# Reading the interface between a minibinder and an AraC/XylS-type protein

The target is an HTH araC/xylS-type domain-containing protein from Nautiliaceae. Its site combines the strands and loops near the start of the chain with a helical region near the end. The binder has 74 residues and three helices.

Target sequence: MIEFKNKLTYIENKNQNTEFKPHFHQTYSFALITNGECEVMFNSKKITYKKNDFRIINPYEVHYVTKGIWEYKSIVLDTDTVNEITYEIANKKNLIFENKINSKELNGYFIKMYNNQEESIYFFFEKLLIYSRQTIHLPEKKLQSSLEYINSRFTDKIILEDLAALENLSKYHFLRLFKNQTGLTPHQYIIIKRLNYAIELMKKEKNLSIVATLAGFSDQSHFIKEFKKVFGFTPKH

Starting binder: SWLDFLEQWADAIEELLRQNPGAGQAQLLFDTLAAAVASFSDYPEGSPEYRRQRRILRRGREALQRIQEQARRR

Predicted starting complex, target first:
């Protein structure tokens, strides 16, 4: 049975927005905009949402809100949960959904799912699949080798020259491509990967020095500095 | 404990909004808290830990809602 862990309503005043660093998570975020407007940057492209628009943030998709005043209802699901459902319905995993959908039928199933009508989750995902694609069919220039390398080795030292070589590019062209496609430098991407892994490690490990080392930071001070830079506070044990 | 760490996130959201009511970073903190709970928390429904974790999420959400309610009334 799938657990709905987060049902959220949020309003943000656009005149009080501050610039914020791009980030990503290993979850899907599904949100119905119920009032107002918001503007979200996705991997260097900007999307505006208004009432009755449906917003999806895919796993590892770099994003941040740039401005807006809006209300929304959202559900956050881990990748395994979504994959289980999409596999049961259509034998598909690791799908990328459209970031913006306007569909009264989809919105209706989302609201039912949000209100704990369990059967509606299958109808919601059945409709959502219309707006999906497999990651291997992306039409853009590949960073597949370098992203796979980062995702499997982010706790180790990673040298920019090695990443560029995996894509058969010079350092300059690789940096430009990586930034254009992800909205981040390779260094920033690696730091965010490490921070997310550190948060996972903190589930079971209280010693921040151990967390820092296991996540690939040079020491606890380095981890705390980067954590504060991204999240704005210092983690305490 | 894991719950103590999650509580630090709610504390940080509240403090950030006290210092800067329009801080967009508060949304990042809440989204990250929600993602961490979704990905890494496995407490049984109905357990004291599950209820505490839901209260932590509620704290963060209500802090954001209070600021937005104040902005809406201007």
């Amino acid at each position: 049975m799938i657990e709905f862990k987060n049902k959220l309503t949020y309003i943000e005043n656009k005149n009080q927005n501050t610039e914020f660093k791009p980030h990503f998570h290993q979850t899907y975020s599904f949100a119905l905009i119920t009032n107002g407007e918001c503007e979200v940057m996705f991997n260097s492209k900007k999307i505006t949402y208004k009432k009755n628009d449906f917003r999806i943030i895919n796993p590892y998709e770099v994003h941040y809100v740039t401005k807006g005043i809006w209300e929304y209802k959202s559900i956050v699901l881990d990748t395994d949960t979504v994959n289980e459902i999409t596999y049961e319905i259509a034998n598909k995993k690791n799908l990328i959904f459209e970031n913006k959908i306007n569909s009264k039928e989809l919105n209706g199933y989302f609201i039912k799912m949000y209100n704990n009508q369990e059967e509606s989750i299958y109808f919601f995902f059945e409709k959502l699949l219309i707006y999906s694609r497999q990651t291997i069919h992306l039409p853009e220039k590949k960073l597949q080798s370098s992203l796979e390398y980062i995702n499997s080795r982010f706790t180790d030292k990673i040298i920019l020259e090695d990443l560029a070589a995996l894509e058969n590019l010079s350092k300059y062209h690789f940096l430009r491509l990586f930034k254009n496609q992800t909205g981040l430098t390779p260094h920033q991407y690696i730091i965010i990967k490490r921070l997310n892994y550190a948060i996972e490690l903190m589930k079971k490990e209280k010693n921040l020095s151990i967390v820092a080392t296991l996540a690939g930071f040079s020491d606890q001070s380095h981890f705390i500095k980067e954590f504060k830079k991204v999240f704005g506070f210092t983690p305490k044990h | 404990s894991w719950l103590d760490f999650l509580e630090q996130w709610a504390d940080a959201i509240e403090e950030l909004l006290r210092q800067n009511p329009g801080a967009g970073q508060a949304q990042l903190l809440f989204d990250t808290l929600a993602a961490a709970v979704a990905s890494f928390s496995d407490y049984p429904e109905g357990s004291p830990e599950y209820r505490r974790q839901r209260r932590i999420l509620r704290r963060g959400r209500e802090a954001l809602q209070r600021i937005q309610e104040q902005a809406r009334r201007r």

All structures here are computed, and each effect reflects a prediction model's interface score, not a measurement. Every variant is built on the working design, the best so far, and compared with it. Replacements are always in the binder.

## Helices 1 and 2 against the target

What happens with L to F at position 28 and A to V at position 38, both in helix 2?

Result: The pair is computed to be favorable and enters the working design. Binder F28 keeps leucine's contact with target H23 and adds V230 and F231, while binder V38 extends from target V76 to L77 and D78. Both larger side chains plausibly fill spare room, though their contributions cannot be separated.

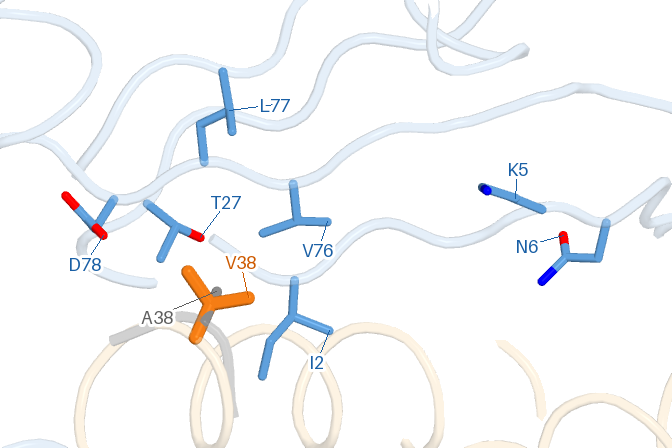
A to V at position 38 near target V76, L77 and D78, with the old side chain gray, the new one orange and target residues blue. Each close-up shows one of several predicted models, with close polar atoms joined by dashes; only those that persist from model to model count as bonds in the text.

How does W to E at position 2, at the start of helix 1, fare?

Result: Predicted affinity decreases sharply. The tryptophan lay against target I199, M202 and K203, and with glutamate the model cannot place the binder reliably. A charged group seems a poor substitute for a broad ring on this largely oily patch.

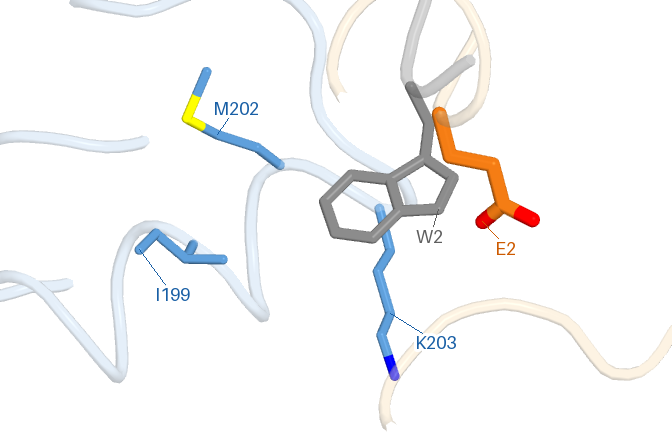
W to E at position 2, with target I199, M202 and K203.

What about A to Y at position 12, in helix 1, with A to S at position 71, in helix 3?

Result: The score is essentially unchanged, and the working design stays. In a shifted pose, the tyrosine keeps alanine's contact with target F233 and hydrogen-bonds to the G232 backbone, while the serine loses a faint contact with target I11. Extra contacts need not bring a gain.

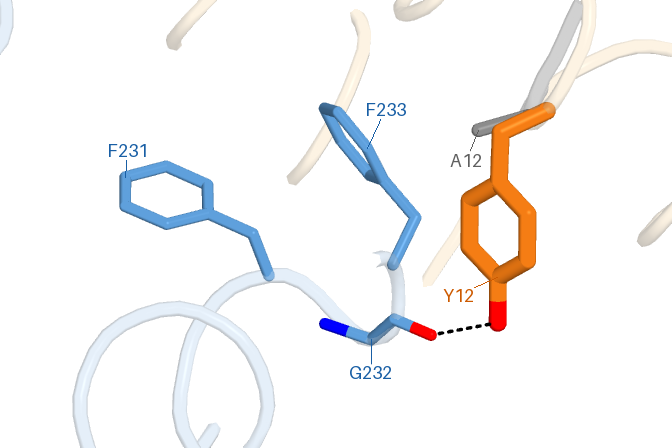
A to Y at position 12, with target F231, G232 and F233.

What follows from W to F at position 9, F to M at position 30 and F to Y at position 40?

Result: This variant is more likely to bind, by the model, and becomes the working design. In helix 1, binder F9 holds target F231 and F233 but gives up I199. In helix 2, M30 has no lasting partner, while Y40 stays against target E200 and hydrogen-bonds to Q26, a bond phenylalanine's ring cannot make. The pose also moves, so no single replacement earns the credit.

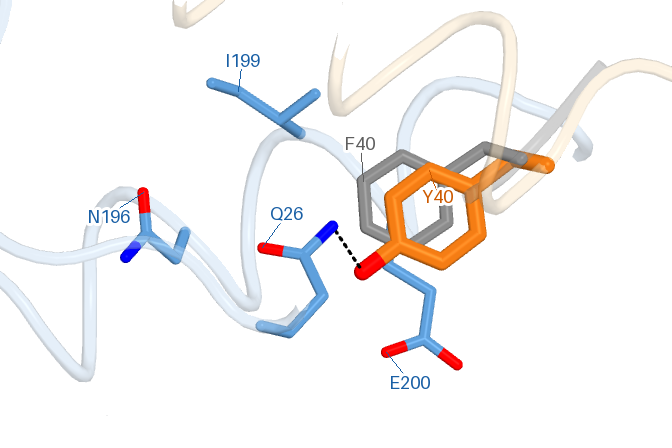
F to Y at position 40, with target Q26, I199 and E200.

And F to L at position 9, on its own?

Result: It is inferior by the score. The binder shifts, and leucine reaches target F233 but no longer F231. An aromatic ring probably spans the two phenylalanines better.

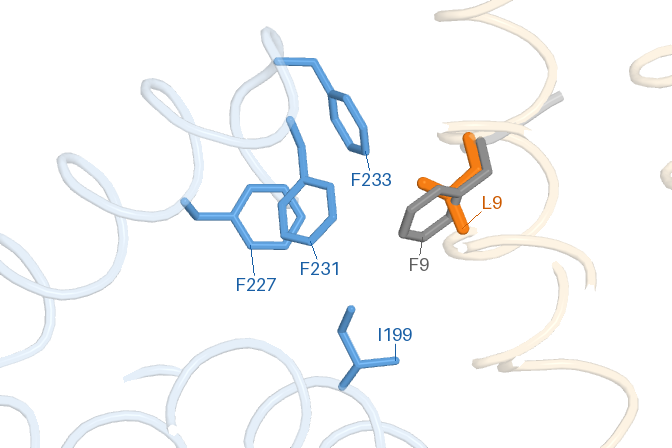
F to L at position 9, with target F231 and F233.

## The face of helix 2 and its neighbors

What comes of L to F at position 29, S to Y at position 39 and R to Y at position 74?

Result: The set is predicted to be very harmful, leaving no dependable pose. Previously, binder L29 rested on target F231, binder S39 hydrogen-bonded to target Q26, and the binder's last residue grazed target N13. Crowding by the new rings in helix 2 is one possible cause.

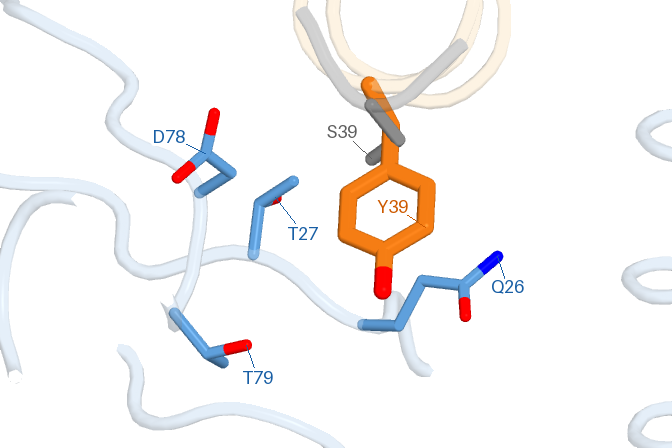
S to Y at position 39, with target Q26, T27 and D78.

How about Q to R at position 8, in helix 1, plus R to K at position 54 and A to P at position 71, in helix 3?

Result: Together they are predicted to be harmless, but offer no gain and are left out. As the pose shifts, binder position 8 stays on target F233 and moves its hydrogen bond from the K236 backbone to that of T234. Either long polar side chain seems to serve. Neither K54 nor P71 has a steady target partner.

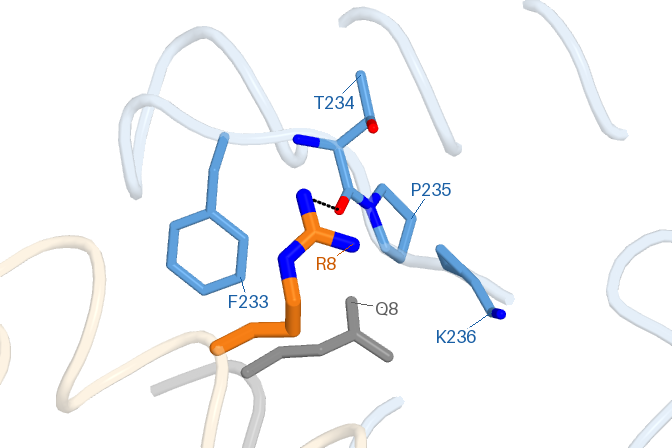
Q to R at position 8, with target F233, T234 and K236.

What do T to V at position 32 and S to N at position 39 do?

Result: They are computed to be strongly unfavorable, and the model finds no convincing arrangement. Binder T32 sat against target F231, and binder S39 bonded to target Q26. Both replacements remove a hydroxyl, but either could be responsible.

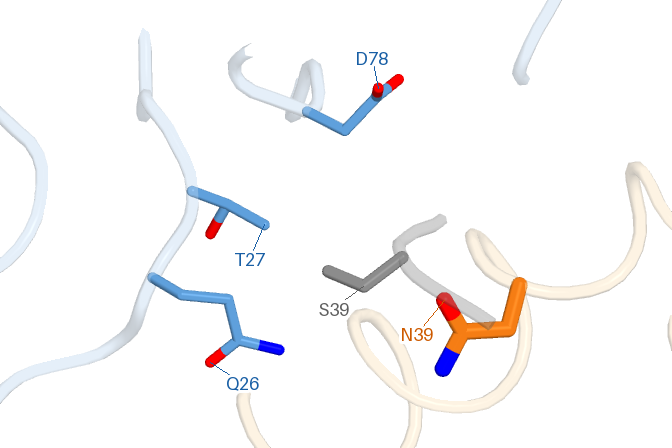
S to N at position 39, overlaid on the earlier pose, with target Q26, T27 and D78.

What if F to W at position 9 accompanies F to Y at position 28 and V to I at position 38?

Result: The variant is far inferior by the score. Binder W9 regains target I199, and binder I38 keeps valine's partners. Binder Y28 picks up target F20 but loses F231, and binder Q25 loses its bond to the F231 backbone. A poorer fit around F231 may matter, though the contacts hardly explain so large a drop.

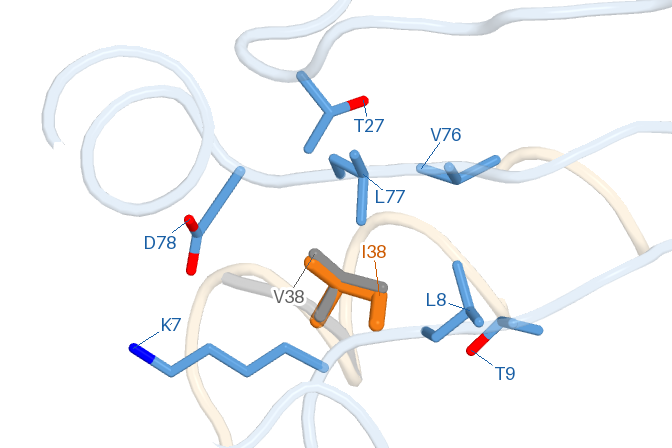
V to I at position 38, with target V76, L77 and D78.

Where do Q to A at position 25 and S to K at position 39 lead?

Result: Predicted affinity decreases. Binder Q25 hydrogen-bonded to target K21 and the backbone of V230 and F231, which alanine's methyl cannot do. Binder K39 only brushes target Q26, where serine made a bond. Losing polar anchors at both ends of helix 2 is a likely cause.

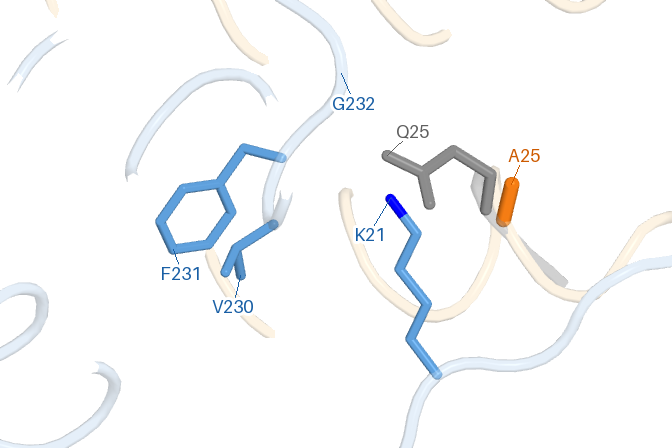
Q to A at position 25, with target K21, V230 and F231.

Does M to N at position 30 make a difference?

Result: It is computed to be about neutral, so methionine stays. Neither side chain keeps a contact with the target, which may explain the tolerance.

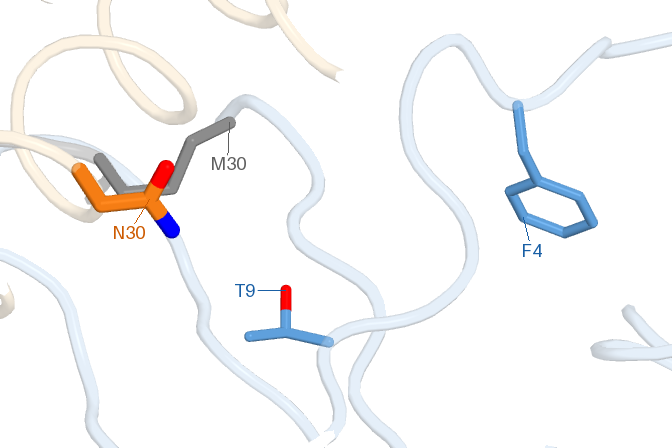
M to N at position 30, with target F4 and T9.

## Helix 3 and the target's first strands

What is the effect of R to Y at position 61, in helix 3?

Result: The replacement is predicted to be helpful and joins the working design. Arginine only skimmed target N6. Tyrosine lies against target M1, I2 and E12 and hydrogen-bonds to the backbone of M1 and E12. The pose shifts, and binder V37 and Y50 now meet target F4. A ring with a polar tip seems suited to strands offering both oily side chains and exposed backbone.

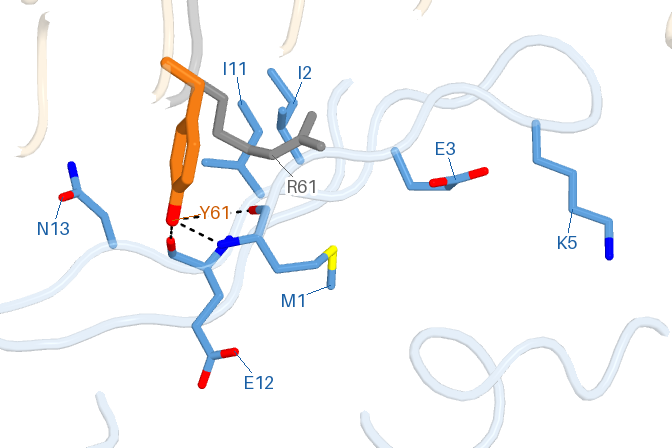
R to Y at position 61, with target M1, I2 and E12.

How do G to I at position 24, in helix 2, and R to N at position 72, in helix 3, compare?

Result: This variant is less likely to bind, by the model. The isoleucine settles on target F20, but the shorter asparagine loses arginine's contact with target N15 and its bond to the K14 backbone. A salt bridge between binder R58 and target E3 also goes. Either replacement could account for the decline.

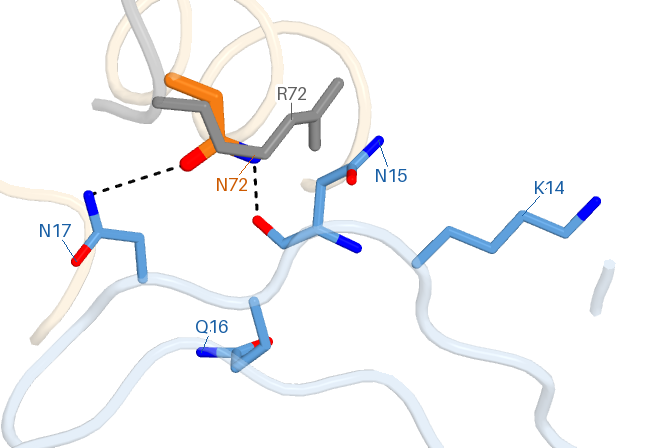
R to N at position 72, with target K14, N15 and Q16.

What about S to P at position 39, Y to R at position 61 and L to M at position 64?

Result: Predicted affinity decreases steeply. Proline, which tends to disrupt helices, trades the bond to target Q26 for contact with D78. Neither binder R61 nor M64 holds the target, although L64 had only grazed it. The binder shifts, and its D42 loses a salt bridge to target K203. Undoing the tyrosine probably explains part of the loss.

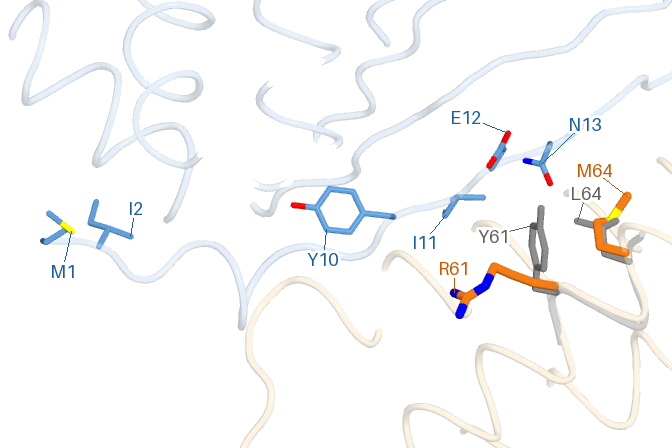
Y to R at position 61 and L to M at position 64, with target M1, I2, E12 and N13.

## Side chains along helices 2 and 1

What does G to P at position 24 do alone?

Result: It is computed to be unfavorable. Glycine lightly touched target T18, E19 and F20. Proline presses on F20, the pose moves, and binder V37, V38 and Y50 lose contacts with target F4. Glycine's small size or flexibility may help the binder seat itself.

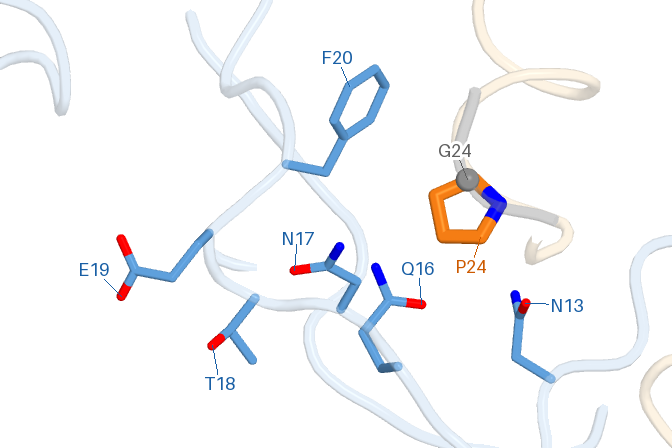
G to P at position 24, with target T18, E19 and F20.

And A to I at position 36, in helix 2?

Result: The replacement is predicted to be harmful. Isoleucine turns a slight contact with target I199 into a firm one, but the binder shifts, losing the bonds from its S39 to target Q26 and its Y50 to target F4. The added bulk may act as a wedge.

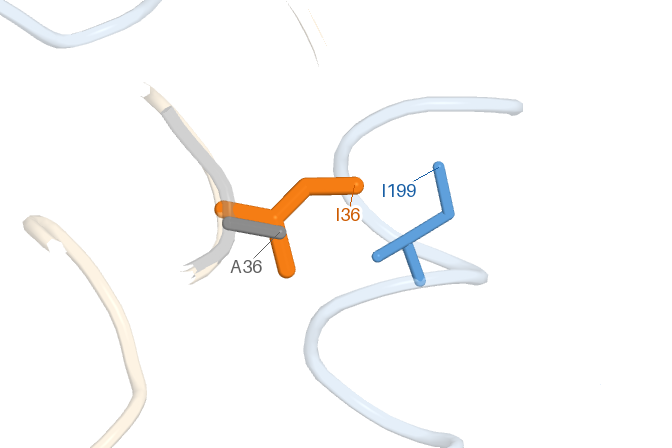
A to I at position 36, with target I199.

How does F to Q at position 5, in helix 1, turn out?

Result: The variant is much less likely to bind, by the model. Phenylalanine nestled among target I199, M202 and F227. Glutamine instead bonds to the target's K236 backbone, and the shifted binder loses contacts with target F4. That bond apparently cannot replace a buried ring.

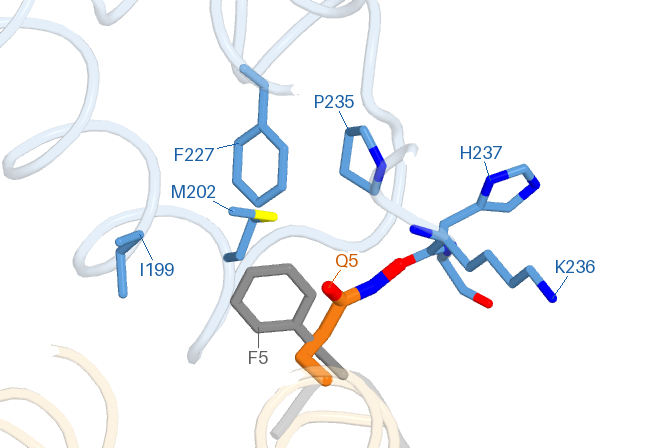
F to Q at position 5, with target I199, M202, F227 and K236.

## What this target wants

The best design is the one that introduces Y61, also carrying F9, F28, M30, V38 and Y40. It is far superior to the start by the score, with a confidently predicted interface.

Final binder: SWLDFLEQFADAIEELLRQNPGAGQAQFLMDTLAAAVVSYSDYPEGSPEYRRQRRILRRGYEALQRIQEQARRR

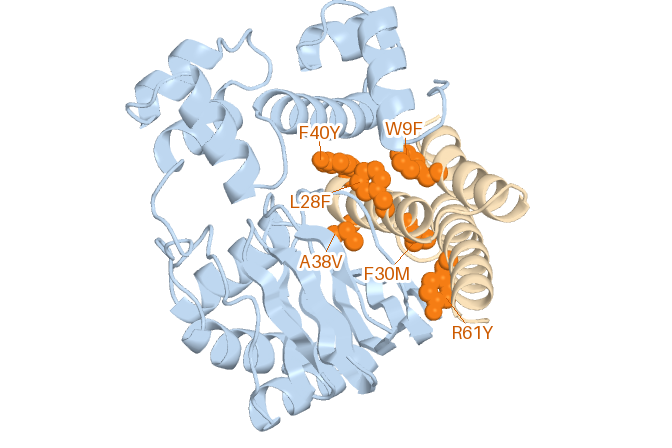
The final complex, with the target pale blue, the binder pale orange and side chains that differ from the start as orange spheres.

The predictions favor aromatic binder residues on the target's helical region: W2 and F5 around target I199 and M202, and F9 across target F231 and F233. On the strands, they favor binder Y61, which combines packing with backbone hydrogen bonds. Single replacements support each of these choices.

With less certainty, since they change only in groups, the predictions favor binder F28 against target H23 and F231, V38 against target V76 to D78, and hydrogen bonds from binder Q25, S39, Y40 and R72. Every variant replacing S39 scores lower, though each has other changes too. Binder positions 8, 12, 30 and 71 appear tolerant.

The model argues against polar replacements for the rings at binder positions 2 and 5, leucine at 9, and added bulk at 24 or 36, where a closer local contact comes with losses elsewhere.